The target surface that the binder covers is almost entirely helical. Leucines and isoleucines form a greasy groove along it, broken by a few aromatic rings, while asparagines, glutamates, lysines and arginines line its edges. The target is a ribbon-helix-helix protein of the CopG family from Clostridium, and the sequence used here may be only one domain of it. Many proteins of this family bind DNA. The binder is a minibinder of 88 residues that lays two long helices against this surface. All the structures are computed models, and whether each change helped or hurt binding was likewise predicted by computation, never tested by measurement.

Target sequence: MEIKVRDISKEAVIKIDGLAKKKGLSRNEYLKRHLENLSIMDKINDNEAKYTILIEKLTKILDYNTLALNKFLEENLFTLDELVQENSLKG

Starting binder sequence: DALLDRLLDSSARSYRLSQRQRGQRRALQALLRAAEEAAKVFDTEESRRVRRRIRGFIRHISRVERRSEALLADTGRVVDLYRAIASQ

A model of the two together, with the target as the first chain:
């Protein structure tokens, strides 16, 4: 797909051509690489925001599970103590 | 680079979350095995009820663990993509 950008300053174009030459790239290849990377960077930002939300949700679920497990162990201490003692007689 | 730092932090947090879940699952599995061995000698209704509850905890934590592992893998892939772009 072709894109046209107008009114870029001569100073900016000269700088871009110099940067492209340093990398052994044409102006088109250099700009194409940067423009495509710009799109990918936006997607990476979106993904990072989603990761933060998911991590927080999973952490809350794990914290709740820990509390539920501790309550279960407390409520069943006598039965679990019997099981642990039988299992750890030589340990 | 603020974005890379946030991605690396997300990856590290996902890893630690996965390890906590794995540890909890392994502890429950060991407890279940001990309870099952004890039941071979004598089995009560209370013992059966306890074992059912432990199995429920294991199923639930395993489900959450899979989600955390998928997130860890995804964050790792995105970090690799970011570094590849930044090196150009």

In the starting model, binder helix 1 ran along the target with L3, L7, R13, L17 and L28, which met target residues from I44 through I55 and L62 to L69. Binder helix 2 returned alongside it. Its F57 sat among target A68, L69 and F72, its L71 lay against target Y51, L54 and I55, and its L81 and I85 reached target I40. Polar contacts framed this core: binder R6 paired with target E48, and binder D74 hydrogen-bonded to target Y51.

Trial 1 combined R67→L/S68→F on binder helix 2. Both old residues sat at the margin, making only slight contact with target L58. The pair was predicted to be tolerated, with no real change, and the parent stayed as it was. L67 still only grazed L58, while F68 lay against target L58 and L62. The added ring probably found a compatible hydrophobic patch, but one too peripheral to matter much.

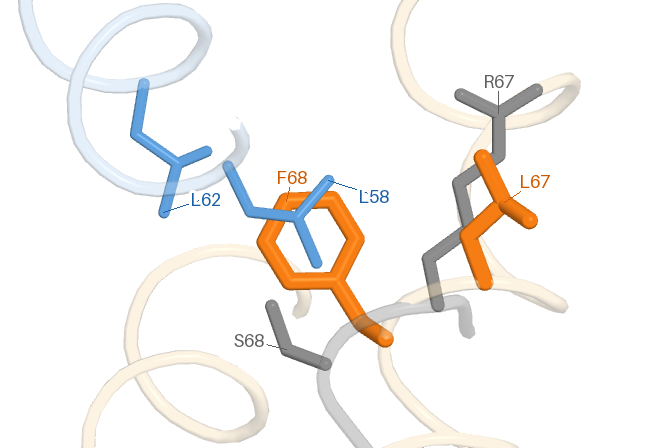
Binder mutations R67→L/S68→F beside target L58 and L62, with old side chains in gray, new ones in orange and the target's residues in blue. Each close-up shows one of several predicted models, with close polar atoms joined by dashes; the discussion ignores those that don't recur across predictions.

Trial 2 combined S10→W on binder helix 1 with F57→T on helix 2. S10 was a small residue in light contact with target E48, Y51, T52 and I55, whereas F57 was buried against target A68, L69 and F72. The double mutant ranked far worse, and the parent was kept. The model could not place it reliably on the target, so there were no new contacts to interpret. Bulk at position 10 and the loss of the F57 ring are both plausible causes, and the trial did not separate them.

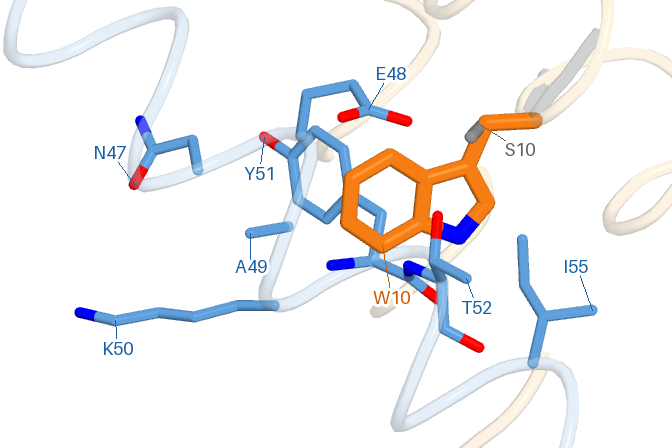
S10→W laid onto the earlier design's pose, near target E48, Y51, T52 and I55.

Trial 3 combined T75→I on helix 2 with Q88→W at the binder's C-terminal end. T75 lay against target Y51. Q88 touched target R33, hydrogen-bonded to target N37, and used its backbone to hydrogen-bond to target K23. The pair came out ahead in the prediction and became the new parent. I75 stayed on Y51, and W88 kept the backbone bond to K23 while spreading over target K23, Y30, R33 and H34. The large aromatic surface of tryptophan probably suited this mixed aromatic and basic patch, though the share owed to I75 is unknown.

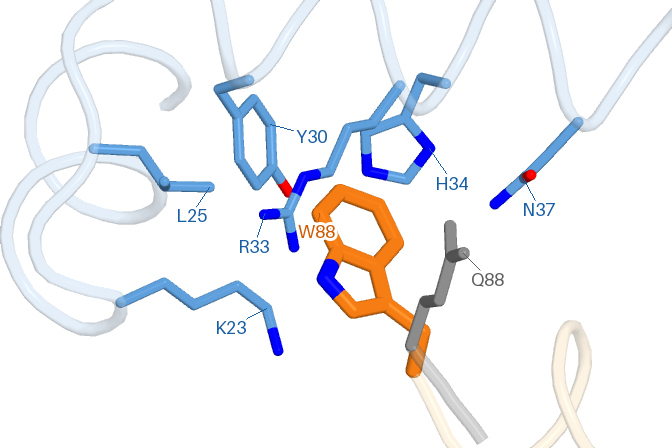
Q88→W at the end of the binder, facing target K23, Y30, R33 and H34.

Trial 4 combined L7→F on helix 1 with I54→V on helix 2. In the parent, L7 rested on target E48 and Y51, and I54 on target F72. The variant was predicted to destabilize the complex, so neither mutation was carried forward. F7 gained contact with target I44, and V54 held on to F72. Elsewhere, though, binder L3 lost I44 and N45, and binder Q24 lost target L69. The larger ring may have crowded its neighbor L3, but the smaller valine could also have contributed.

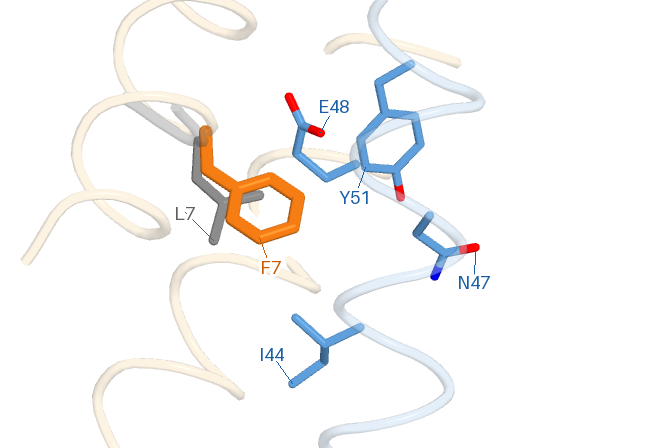
L7→F against target I44, E48 and Y51.

Trial 5 changed two neighbors on helix 2, D74→V/I75→P. Both faced target Y51: D74 through a hydrogen bond as well as direct contact, I75 through contact alone. The pair was predicted to be strongly damaging, and the parent was retained. V74 and P75 both still touched Y51, but the hydrogen bond was gone, and binder R13 and Q24 lost their contacts with target I55 and L69. Proline fits poorly within a helix, which may explain much of the drop, although the lost polar contact of D74 cannot be excluded.

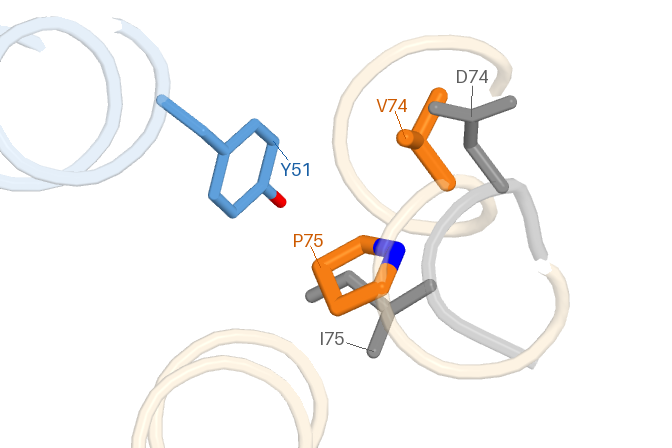
D74→V/I75→P around target Y51.

Trial 6 combined L3→V at the start of helix 1 with W88→A at the other end of the chain. L3 lay against target I44, N45 and E48, and W88 covered target K23, Y30, R33 and H34. The variant ranked worse, leaving the parent in place. V3 made only weak contact with I44 and N45, and A88 did little more than graze K23. Both mutations removed hydrophobic surface, the likeliest reason for the loss, but their effects were not isolated.

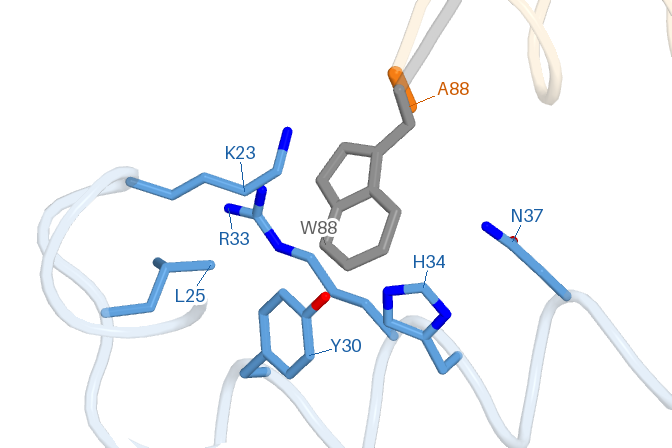
W88→A beside target K23, Y30, R33 and H34.

Trial 7 combined H60→T with I85→V, both on helix 2. H60 hydrogen-bonded to target N65, while I85 filled a space between target N37, I40 and M41. The prediction showed essentially no difference, and the parent was unchanged. T60 still touched N65, without the hydrogen bond, and V85 kept all three of its neighbors. Valine is only slightly smaller than isoleucine and equally nonpolar, which probably explains why this end of the interface held.

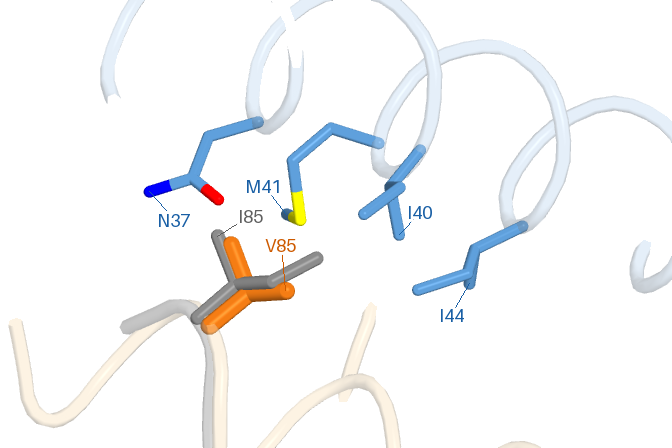
I85→V against target N37, I40 and M41.

Trial 8 combined R6→K with V41→T. R6 formed a salt bridge with target E48 and a hydrogen bond to target N45, and V41 touched target K90 at the edge. Together they were predicted to be neutral, and the parent carried on without them. K6 stayed against E48 but no longer made the salt bridge or the bond to N45, and T41 had no lasting contact with the target. Because lysine keeps the positive charge, it probably remained compatible with the acidic E48.

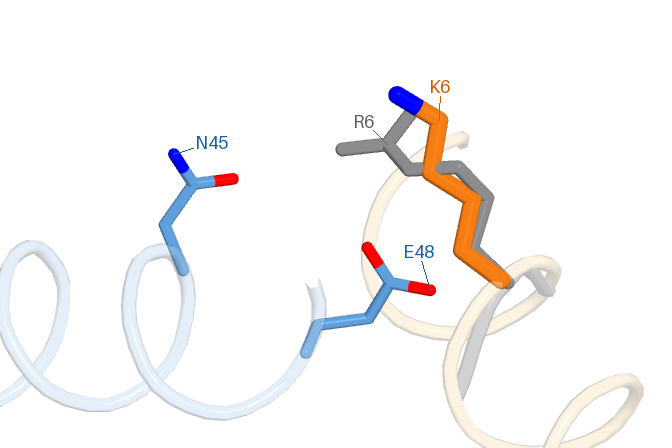
R6→K near target N45 and E48.

Trial 9 combined Q21→F on helix 1 with V78→S on helix 2. Q21 touched target L62, and V78 sat against target I44 and Y51. The pair was predicted to stabilize the complex, and both mutations entered the new parent. F21 reached target L58, I61 and L62, while S78 gave up I44 but gained a hydrogen bond to Y51. There were costs, including the salt bridge between binder R20 and target D63. An aromatic ring on a leucine-rich patch and a polar partner for the tyrosine are both reasonable explanations, and the trial did not rank them.

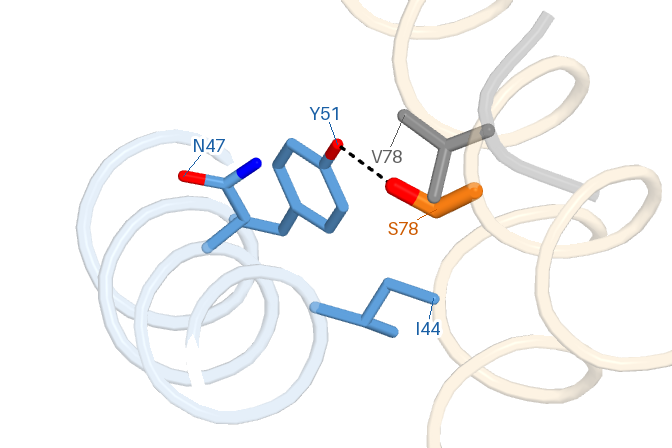
V78→S beside target I44 and Y51.

Trial 10 introduced two histidines on helix 1, L17→H/E37→H. L17 was surrounded by target I55, L58, T59 and L62, whereas E37 had no steady contact. The outcome was level with the parent, which was kept. H17 lost I55 and L62 but held L58 and T59, adding a hydrogen bond to T59, and H37 came only lightly near target N87. That new polar contact may have offset the lost hydrophobic ones.

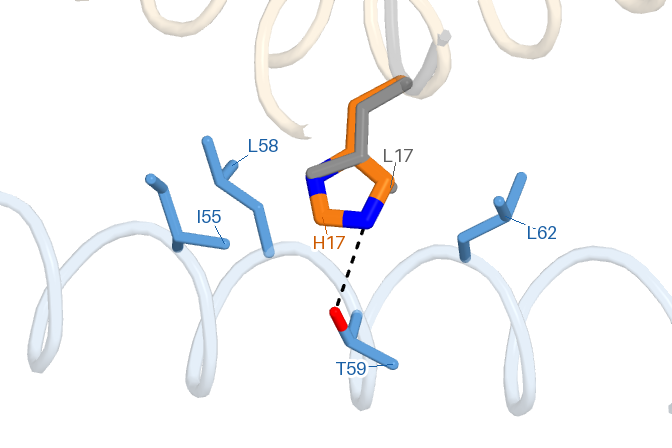
L17→H among target I55, L58, T59 and L62.

Trial 11 combined A34→D on helix 1 with L71→Y on helix 2. A34 rested on target L83, and L71 on target Y51 and L54. The variant came out behind in the prediction, and the parent stood. D34 lost its steady contact with the target, and Y71 exchanged Y51 for L58 while keeping L54. Binder S78 also lost its direct packing on Y51. A charged aspartate is a poor match for the hydrophobic L83, but the change at position 71 may have been just as important.

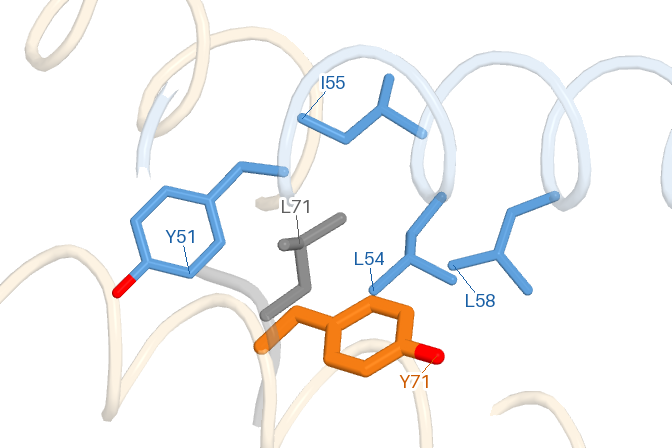
L71→Y beside target Y51, L54 and L58.

Trial 12 combined E46→I with L71→K, both on helix 2. E46 made only slight contact with target T79, while L71 again lay on target Y51 and L54. This pair ranked far below the parent, which was not replaced. No reliable placement on the target emerged, so contacts cannot explain the result. A likely contributor was the positive charge that K71 brought to a largely hydrophobic site, though E46→I was never tried apart from it.

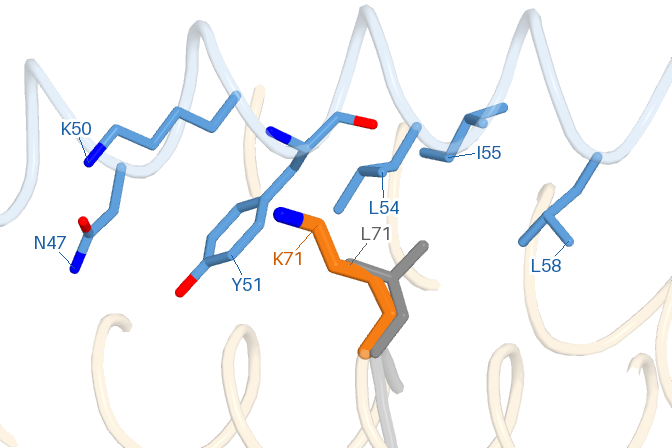
L71→K laid onto the earlier design's pose, near target Y51, L54, I55 and L58.

Trial 13 combined F21→Y with A35→R on helix 1. F21 covered target L58, I61 and L62, and A35 sat lightly by target L83. The two were predicted to be tolerated, with no meaningful shift, and the parent remained. Y21 kept L58 and L62, lost I61, and hydrogen-bonded to the target backbone at L58 and L62. R35 made no steady contact. Tyrosine retains the aromatic ring, which probably preserved most of what phenylalanine offered.

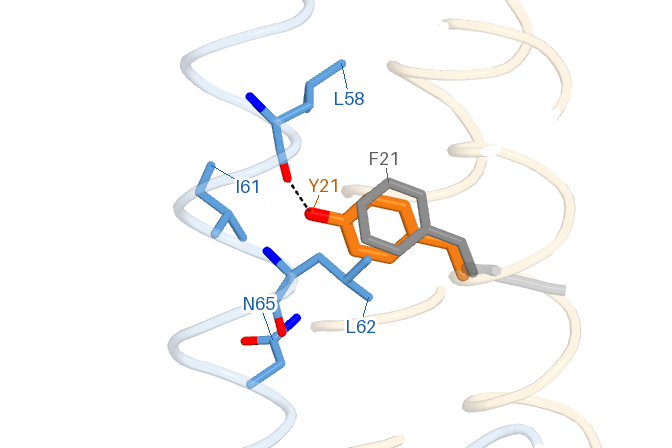
F21→Y near target L58, I61 and L62.

Trial 14 combined V64→A with Y82→F on helix 2. V64 touched target I61, and Y82 touched target M41. The predicted effect was negligible, and the parent was left alone. A64 made only faint contact with L58 and I61, while F82 still lay against M41. Since the ring was enough to hold M41, the tyrosine's hydroxyl was probably not essential there.

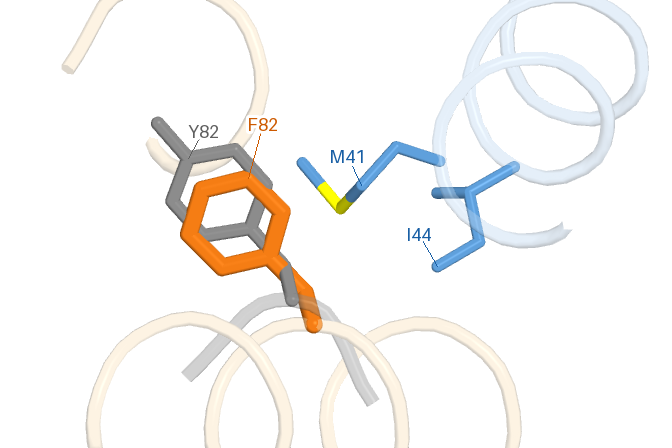
Y82→F against target M41.

Trial 15 combined Q24→I on helix 1 with H60→F on helix 2. Q24 hydrogen-bonded to target N65 and T66 and lay on target L69; H60 hydrogen-bonded to N65. The variant ranked about even with the parent, which was retained. I24 kept only light contacts around L62, N65, T66 and L69, and F60 turned to target I61. New hydrophobic contact by F60 may have compensated for the lost hydrogen bonds.

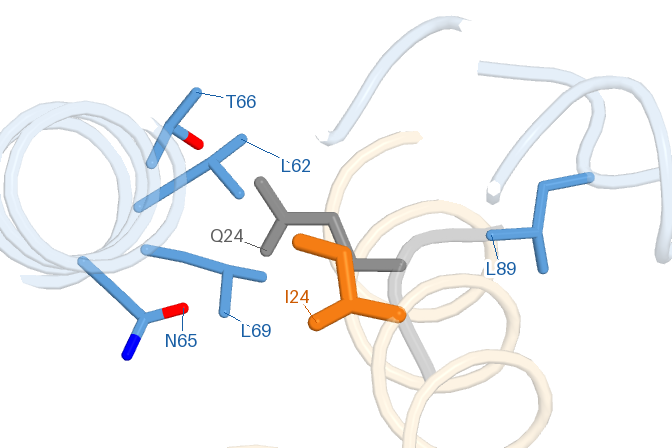
Q24→I near target L62, N65, T66 and L69.

Trial 16 combined R20→E with A34→V on helix 1. R20 lay against target L62, and A34 against target L83. The pair was predicted to be neutral, so the parent did not change. E20 still touched L62, and V34 moved from L83 to target N87. Position 20 apparently relied more on the length of its side chain than on its charge.

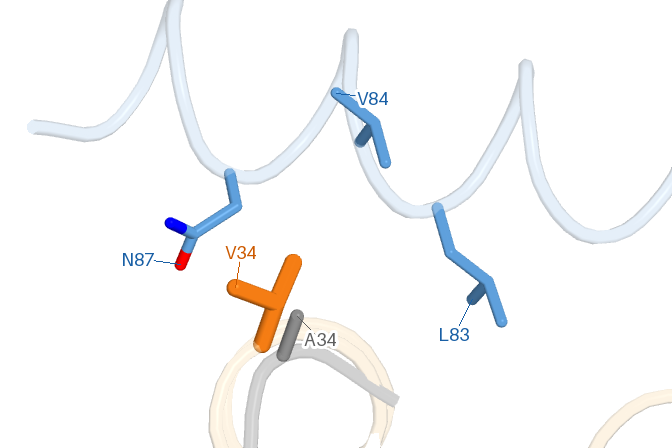
A34→V beside target L83 and N87.

Trial 17 combined S10→E with A38→L on helix 1. S10 sat lightly against target E48, Y51, T52 and I55, and A38 only brushed target L83. No clear change was predicted, and the parent was kept. E10 touched E48, Y51 and I55 and hydrogen-bonded to T52, but placed its negative charge close to that of E48. L38 packed against target E82, L83 and E86. The added contacts were probably balanced by this repulsion.

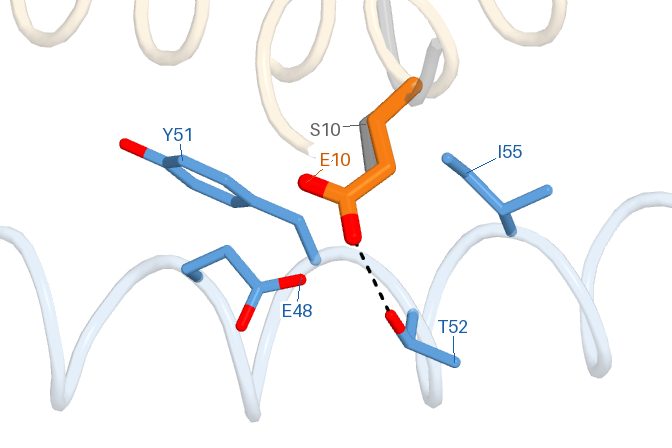
S10→E near target E48, Y51, T52 and I55.

The best design overall was therefore the parent produced by trial 9. It carried T75→I, Q88→W, Q21→F and V78→S, and was predicted to bind far better than the starting design.

Final binder sequence: DALLDRLLDSSARSYRLSQRFRGQRRALQALLRAAEEAAKVFDTEESRRVRRRIRGFIRHISRVERRSEALLADIGRSVDLYRAIASW

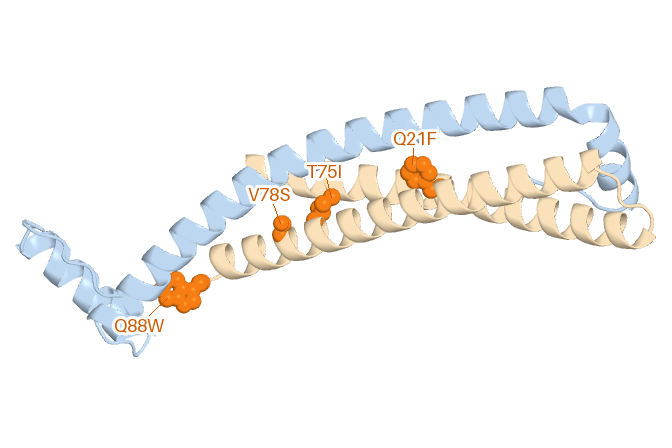
The whole final complex, with the target in pale blue, the binder in pale orange, and the side chains that differ from the start as orange spheres.

What the predictions favor for this target is a nonpolar core with selective polar contacts. At binder position 88, a broad aromatic residue suits target K23, Y30, R33 and H34: tryptophan arrived in a favorable pair, and its removal was part of an unfavorable one. At position 21, an aromatic ring suits target L58 and L62, and either phenylalanine or tyrosine serves. Position 71 favors leucine against target Y51 and L54; tyrosine and especially lysine appeared in losing pairs. Leucine is also the safer choice at positions 3 and 7, and phenylalanine at 57, though none of these was tested alone.

Around target Y51, the predictions favor serine at 78, isoleucine at 75 and the original aspartate at 74, with the same caution about paired mutations. Positions 17, 20, 24, 60, 64, 82 and 85 tolerated the substitutions tried, so their exact side chains seem less critical. The main things to avoid are proline within helix 2, a charge at position 71, aspartate at position 34, and tryptophan at position 10, where glutamate was tolerated.